Edits to a minibinder against sigma-32

The target was the bacterial RNA polymerase factor sigma-32.

Target sequence: MSQALVTANLPVPSVVGSLDAYISAVHRIPVLSQDEEQSLSRRYNEDEDLASAKKLVMSHLRFVVHVARGYSGYGLQLADLIQEGNIGLMKAVKRFDPDQGVRLVSFAVHWIRAEMHEFILRNWRIVKVATTKAQRKLFFNLRKSKKRLAG

Starting binder sequence: MSPESRRLRERLLSVYRALMESPSDSPELDKEFDDVYDEITELGDEELIDLYYILLFRVDEKRERRQQ

Every structure and outcome below came from computational prediction, and none was measured in an assay.

Trial 1. The model said that D34N strengthened the interface with the target. In the starting design, D34 on binder helix 2 only grazed the target's G101, V102 and S106. N34 made a hydrogen bond to the backbone of target R103, and farther away binder E64 came to rest against target R113. Asparagine is about the size of aspartate, but it is uncharged and can donate hydrogen bonds. A plausible reading was that this target loop, with its backbone within reach, accommodated a neutral side chain more readily than an acid. The edit was kept, and this design became the parent.

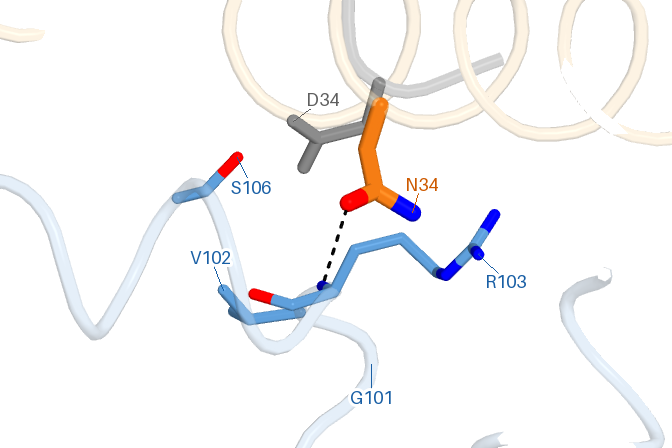
D34N near target G101, V102, R103 and S106, with the old side chain in gray, the new one in orange and target residues in blue. Each close-up shows one of several predicted models, with close polar atoms joined by dashes; the text goes by what most predictions agree on, which may be fewer bonds.

Trial 2. With D38N, the binder was predicted to bind the target better than the parent did. D38, one turn along helix 2, had formed a salt bridge with target R103 while hydrogen bonding to and lying against target Q34. N38 kept both interactions with Q34 and exchanged the salt bridge for a hydrogen bond and packing with R103. Elsewhere, binder E64 lost its salt bridge to target R113. The amide's close fit to both partners may have been worth more than the charge, since an exposed ion pair competes with water and often contributes little. D38N was carried forward.

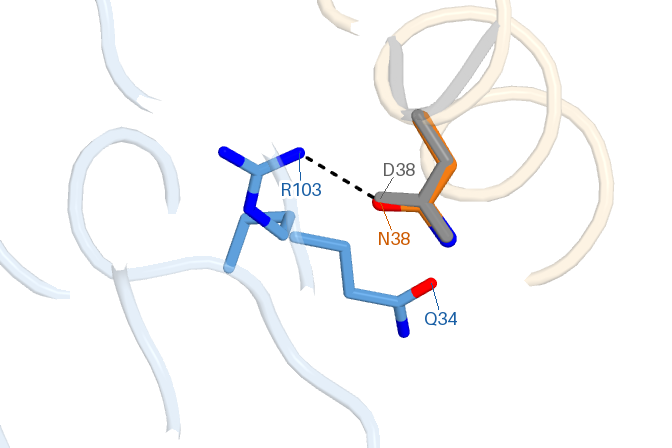
D38N with target Q34 and R103.

Trial 3. For E46S and D60T together, predicted binding went up. Both positions lay on binder helix 3. E46 had formed a salt bridge with target R62, and the shorter S46 hydrogen bonded to that arginine instead. D60 had packed on target V109, hydrogen bonded to H110 and paired with the charge of R113. T60 gave up those polar contacts and lay against V109 and R113, as suits a residue with a methyl group.

Other contacts along the helix shifted too. Binder I54 met target H66, and binder E61 gained a hydrogen bond to target Y71 and a salt bridge to R113, while binder L56 left target S106. The helix may have settled more comfortably with fewer acids, but the gain could not be assigned to either edit alone. Both joined the parent.

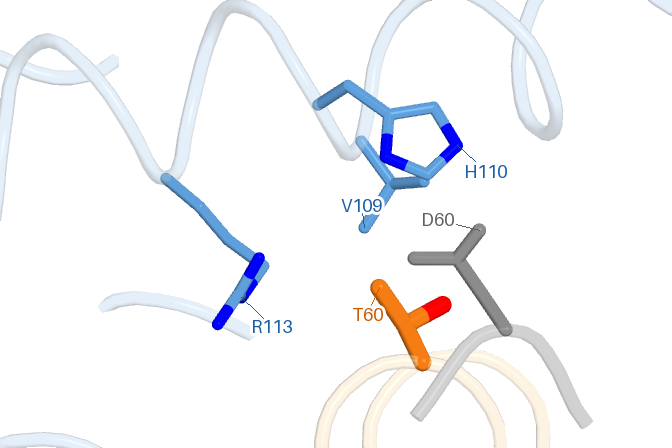
D60T with target V109, H110 and R113.

Trial 4. Within the binder, the S46N edit did not appreciably alter predicted affinity for the target. N46 hydrogen bonded to target R62 just as S46 had. A hydroxyl and an amide can each offer an oxygen to arginine, which probably explained why they were interchangeable here. The parent retained S46.

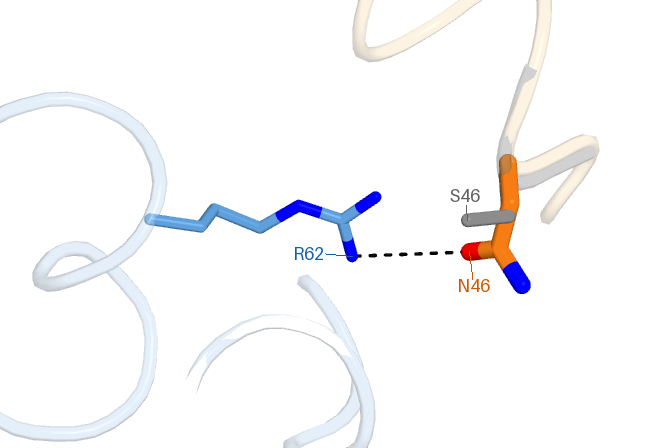
S46N with target R62.

Trial 5. The prediction for N34Q with E64D placed the pair level with the parent. The longer Q34 of the binder kept the hydrogen bond to the backbone of target R103, added one to the backbone of G101, and packed on V102 and R103. Late in helix 3, E64 had both lain against target R113 and formed a salt bridge with it in this parent, and the shorter D64 kept only the bridge. Binder N38 also stopped packing on R103. Either the gains and losses offset each other or none mattered much. Neither edit was kept.

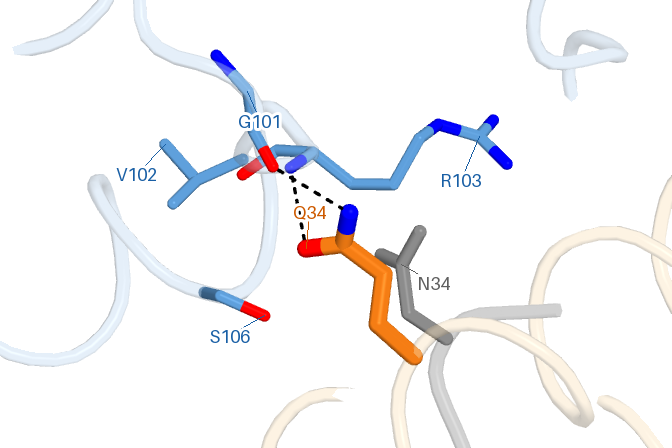
N34Q with target G101, V102, R103 and S106.

Trial 6. The model said that Q68N left the interface about as strong as before. Q68, the binder's last residue, lay beyond helix 3 and had no consistent partner on the target. N68 touched target K137, while binder N38 lost its packing on target R103. A contact made by a chain end, which is usually mobile, probably offered little grip. The parent was unchanged.

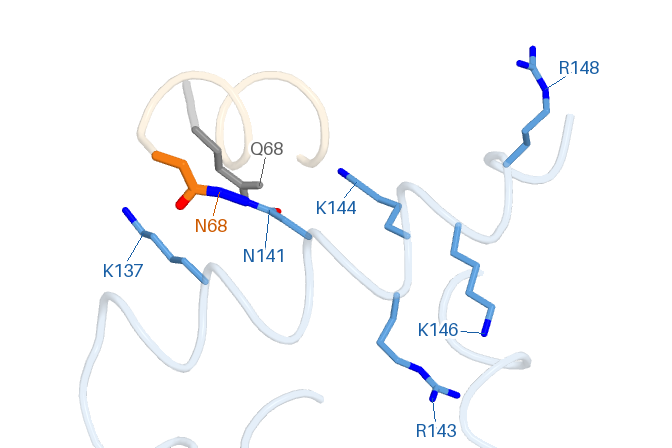
Q68N with target K137 and the nearby N141, R143, K144, K146 and R148.

Trial 7. With Y37V and S46R, the binder was expected to bind the target far worse. Y37 on helix 2 had rested its ring on target R103 and V105, whereas the smaller V37 scarcely reached R103. R46 gave up the serine's hydrogen bond to target R62 and bonded to the backbone of target H27 and R28, with its positive charge close to that of R62. Binder T41 also lost contact with target V31. Lost aromatic packing and repulsion between the arginines were both credible causes of the large drop, and the trial could not separate them. Both edits were discarded.

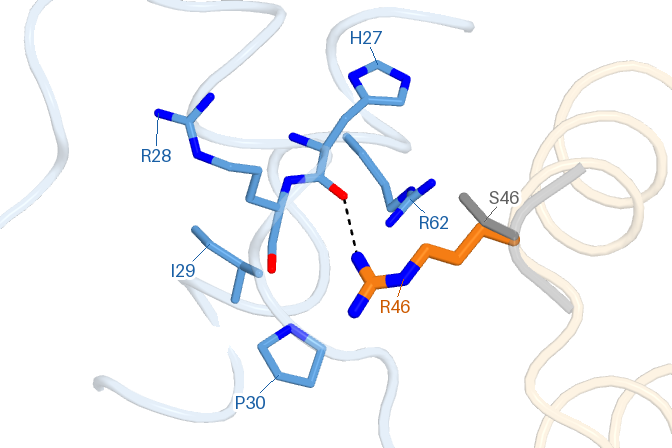
S46R with target H27, R28, I29, P30 and R62.

Trial 8. For E64D alone, predicted binding stayed put. As in trial 5, D64 held the salt bridge to target R113 without packing against it, and binder N38 no longer packed on target R103. Those packing contacts therefore seemed dispensable. The result also suggested that N34Q had been close to neutral in trial 5, with no sizeable gain hidden by its companion edit. E64 remained in the parent.

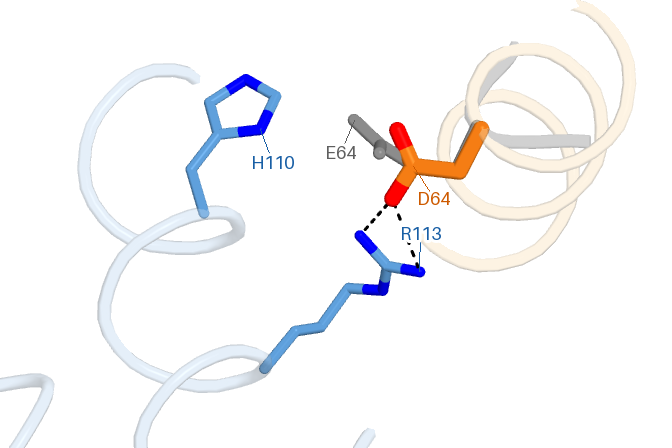
E64D with target H110 and R113.

Trial 9. Within the binder, Y37F and Y53A together decreased predicted affinity for the target. F37 preserved the tyrosine's packing on target R103 and V105 and also reached F63. Y53, in the middle of helix 3, had spanned target R62, F63, H66 and V105, but A53 touched only F63 and H66. Binder I49 picked up contacts with R62 and F63, and binder N34 bonded to the backbone of target G101, while binder L56 lost F63. Removing the large ring from this central patch was the likelier cause, given that F37 kept its contacts, although neither edit was tested alone. The pair was dropped.

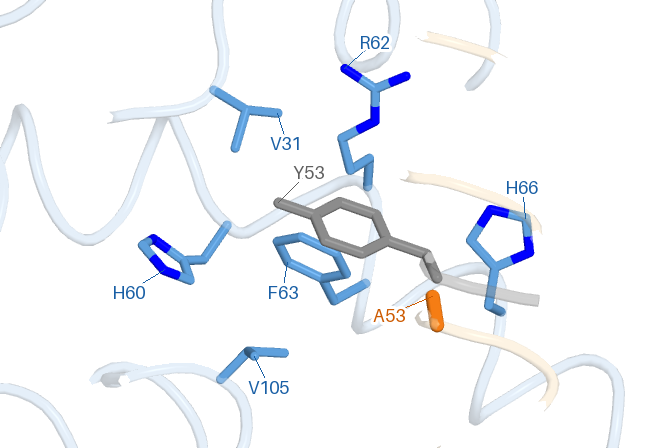
Y53A with target V31, H60, R62, F63, H66 and V105.

Trial 10. The prediction for R65A put it on a par with the parent. R65, near the end of helix 3, had made no lasting contact with the target, and A65 only brushed target K144. Removing a positive charge near target lysines might have eased some repulsion, but no benefit appeared, consistent with a position outside the main interface. The edit was not adopted.

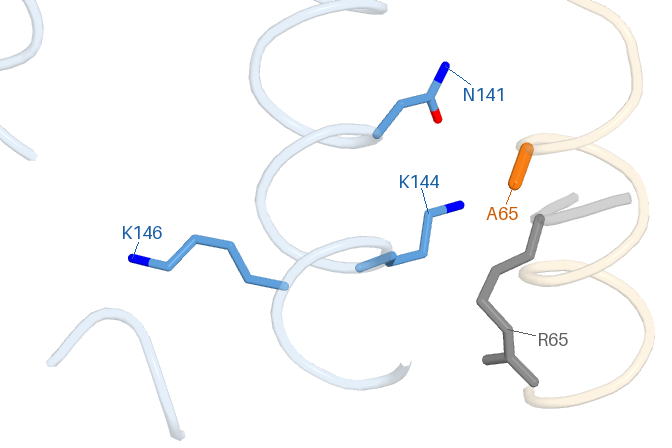
R65A with target N141, K144 and K146.

Trial 11. The model said that N34H with E64D left the strength of the interface intact. H34 lost the hydrogen bond to the backbone of target R103 and made only slight contact with V102. D64 again kept the salt bridge to target R113 without the packing. Since E64D alone had made little difference, histidine appeared to be tolerated at binder position 34. This qualified the reading of trial 1, where removing the acid may have mattered more than gaining the hydrogen bond. The parent stayed as it was.

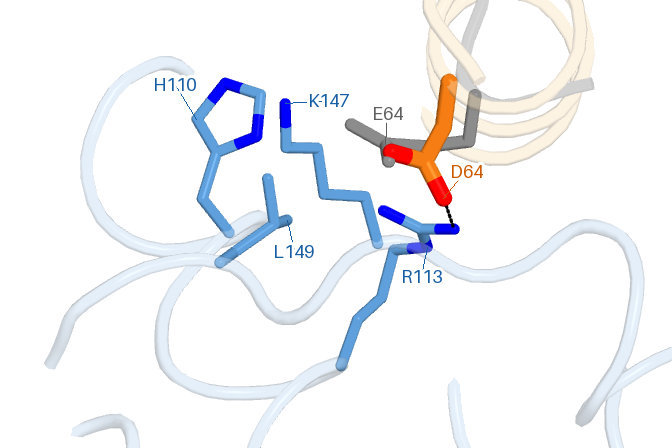
E64D with target H110, R113, K147 and L149.

Trial 12. With N34Y and T60A, the binder was predicted to bind the target worse. Y34 traded the backbone hydrogen bond at target R103 for packing on V102 and S106. A60 still touched target V109 but no longer R113. Binder E61 left target Y71 and R113 and instead lay against target K144, forming a salt bridge with it. The hydrogen bond alone was an unlikely explanation, because H34 had done without it. Tyrosine may have been too bulky beside the loop, or alanine too small or too nonpolar at position 60, and the contacts did not settle which. Neither edit was carried forward.

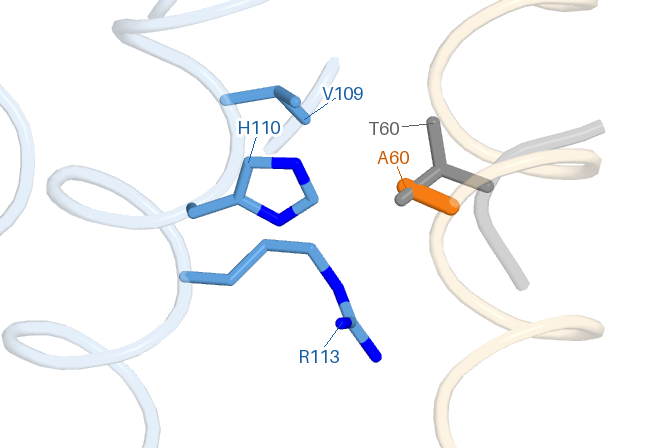
T60A with target V109, H110 and R113.

Trial 13. For T60S, predicted binding held steady. Like alanine, S60 touched target V109 and lost R113, and binder E61 again lost its hydrogen bond to target Y71 and its salt bridge to R113. Because these losses were tolerated here, they were unlikely to explain trial 12 on their own. That left N34Y, the missing hydroxyl of A60, or the combination as possible causes of the earlier decline. The parent retained T60.

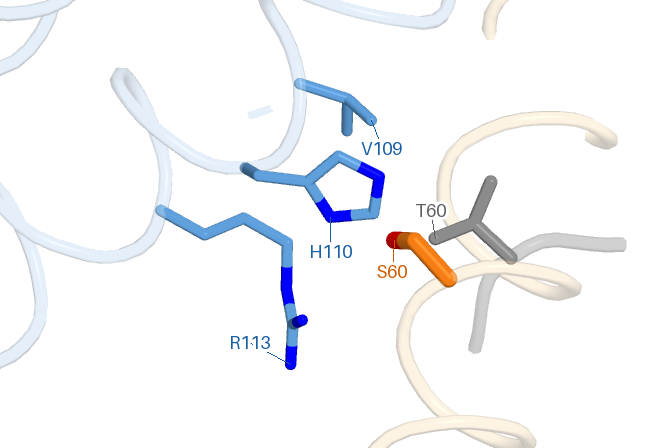
T60S with target V109, H110 and R113.

Trial 14. Within the binder, the E64M edit left predicted affinity essentially unaltered. M64 lay against target R113 but, being uncharged, could not form the salt bridge. This complemented E64D, which had kept the bridge and lost the packing. Either kind of contact seemed sufficient, or else the position contributed little. The edit was not kept.

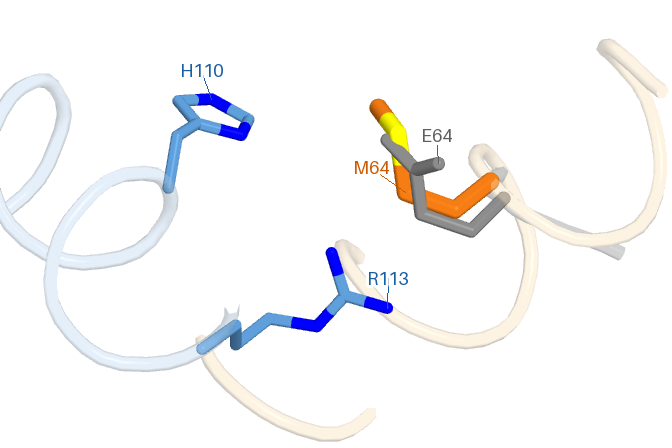
E64M with target H110 and R113.

Trial 15. The prediction for Q67F ranked it alongside the parent. Neither glutamine nor phenylalanine at this position, at the end of helix 3, engaged the target consistently. The added ring apparently found no surface to bury itself against, and Q67 stayed.

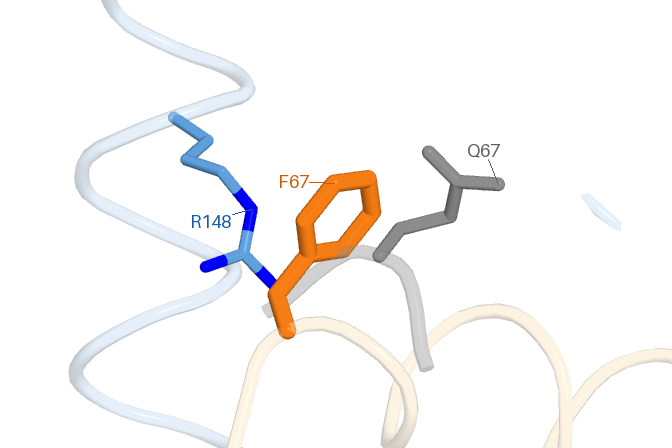
Q67F with target R148.

Trial 16. The model said that S14E neither strengthened nor weakened the interface appreciably. The position lay on binder helix 1, and neither side chain had a stable contact with the target. The new negative charge was presumably too remote to benefit from the target's arginines. The edit was not adopted.

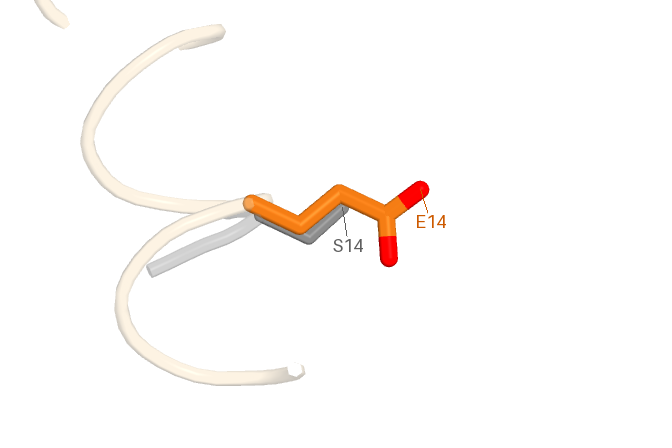
S14E, with no target residue close enough to be drawn.

The best design overall was the one from trial 3, carrying D34N, D38N, E46S and D60T. It was predicted to bind far better than the starting design, and its interface was modelled with confidence.

Final binder sequence: MSPESRRLRERLLSVYRALMESPSDSPELDKEFNDVYNEITELGDSELIDLYYILLFRVTEKRERRQQ

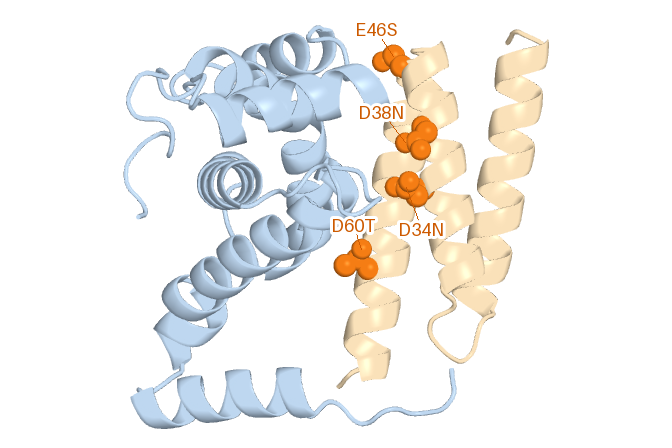
The whole final complex, with the target in pale blue, the binder in pale orange and side chains that differ from the start as orange spheres.

The predictions favored a binder that covered the target's central patch with large aromatic and aliphatic side chains. On binder helix 3, Y53 lay across target R62, F63, H66 and V105, and F57 across V67, G70, Y71 and R113, supported by I49, I54 and L56. On helix 2, Y37 covered target R103 and V105. Shrinking Y37 or Y53 accompanied weaker predicted binding, though always with a second edit. F57 was never varied, so its importance was inferred from contacts alone, as was that of binder D50, which paired with target R62 and H66, and binder T41, which met target V31 and R103.

Around this core, the predictions favored modest, neutral polar side chains, even facing arginines, and all four retained edits removed an acid. Binder position 34 suited asparagine and appeared to accept glutamine or histidine. Position 38 preferred asparagine to aspartate for engaging target Q34 and R103. Position 46 took serine or asparagine beside target R62, and position 60 took threonine or serine against target V109. Single edits at positions 14, 64, 65, 67 and 68 offered no predicted gain. The choices to avoid, each seen only in a paired edit, were small residues at 37 or 53, a positive charge at 46 next to target R62, and tyrosine at 34 combined with alanine at 60.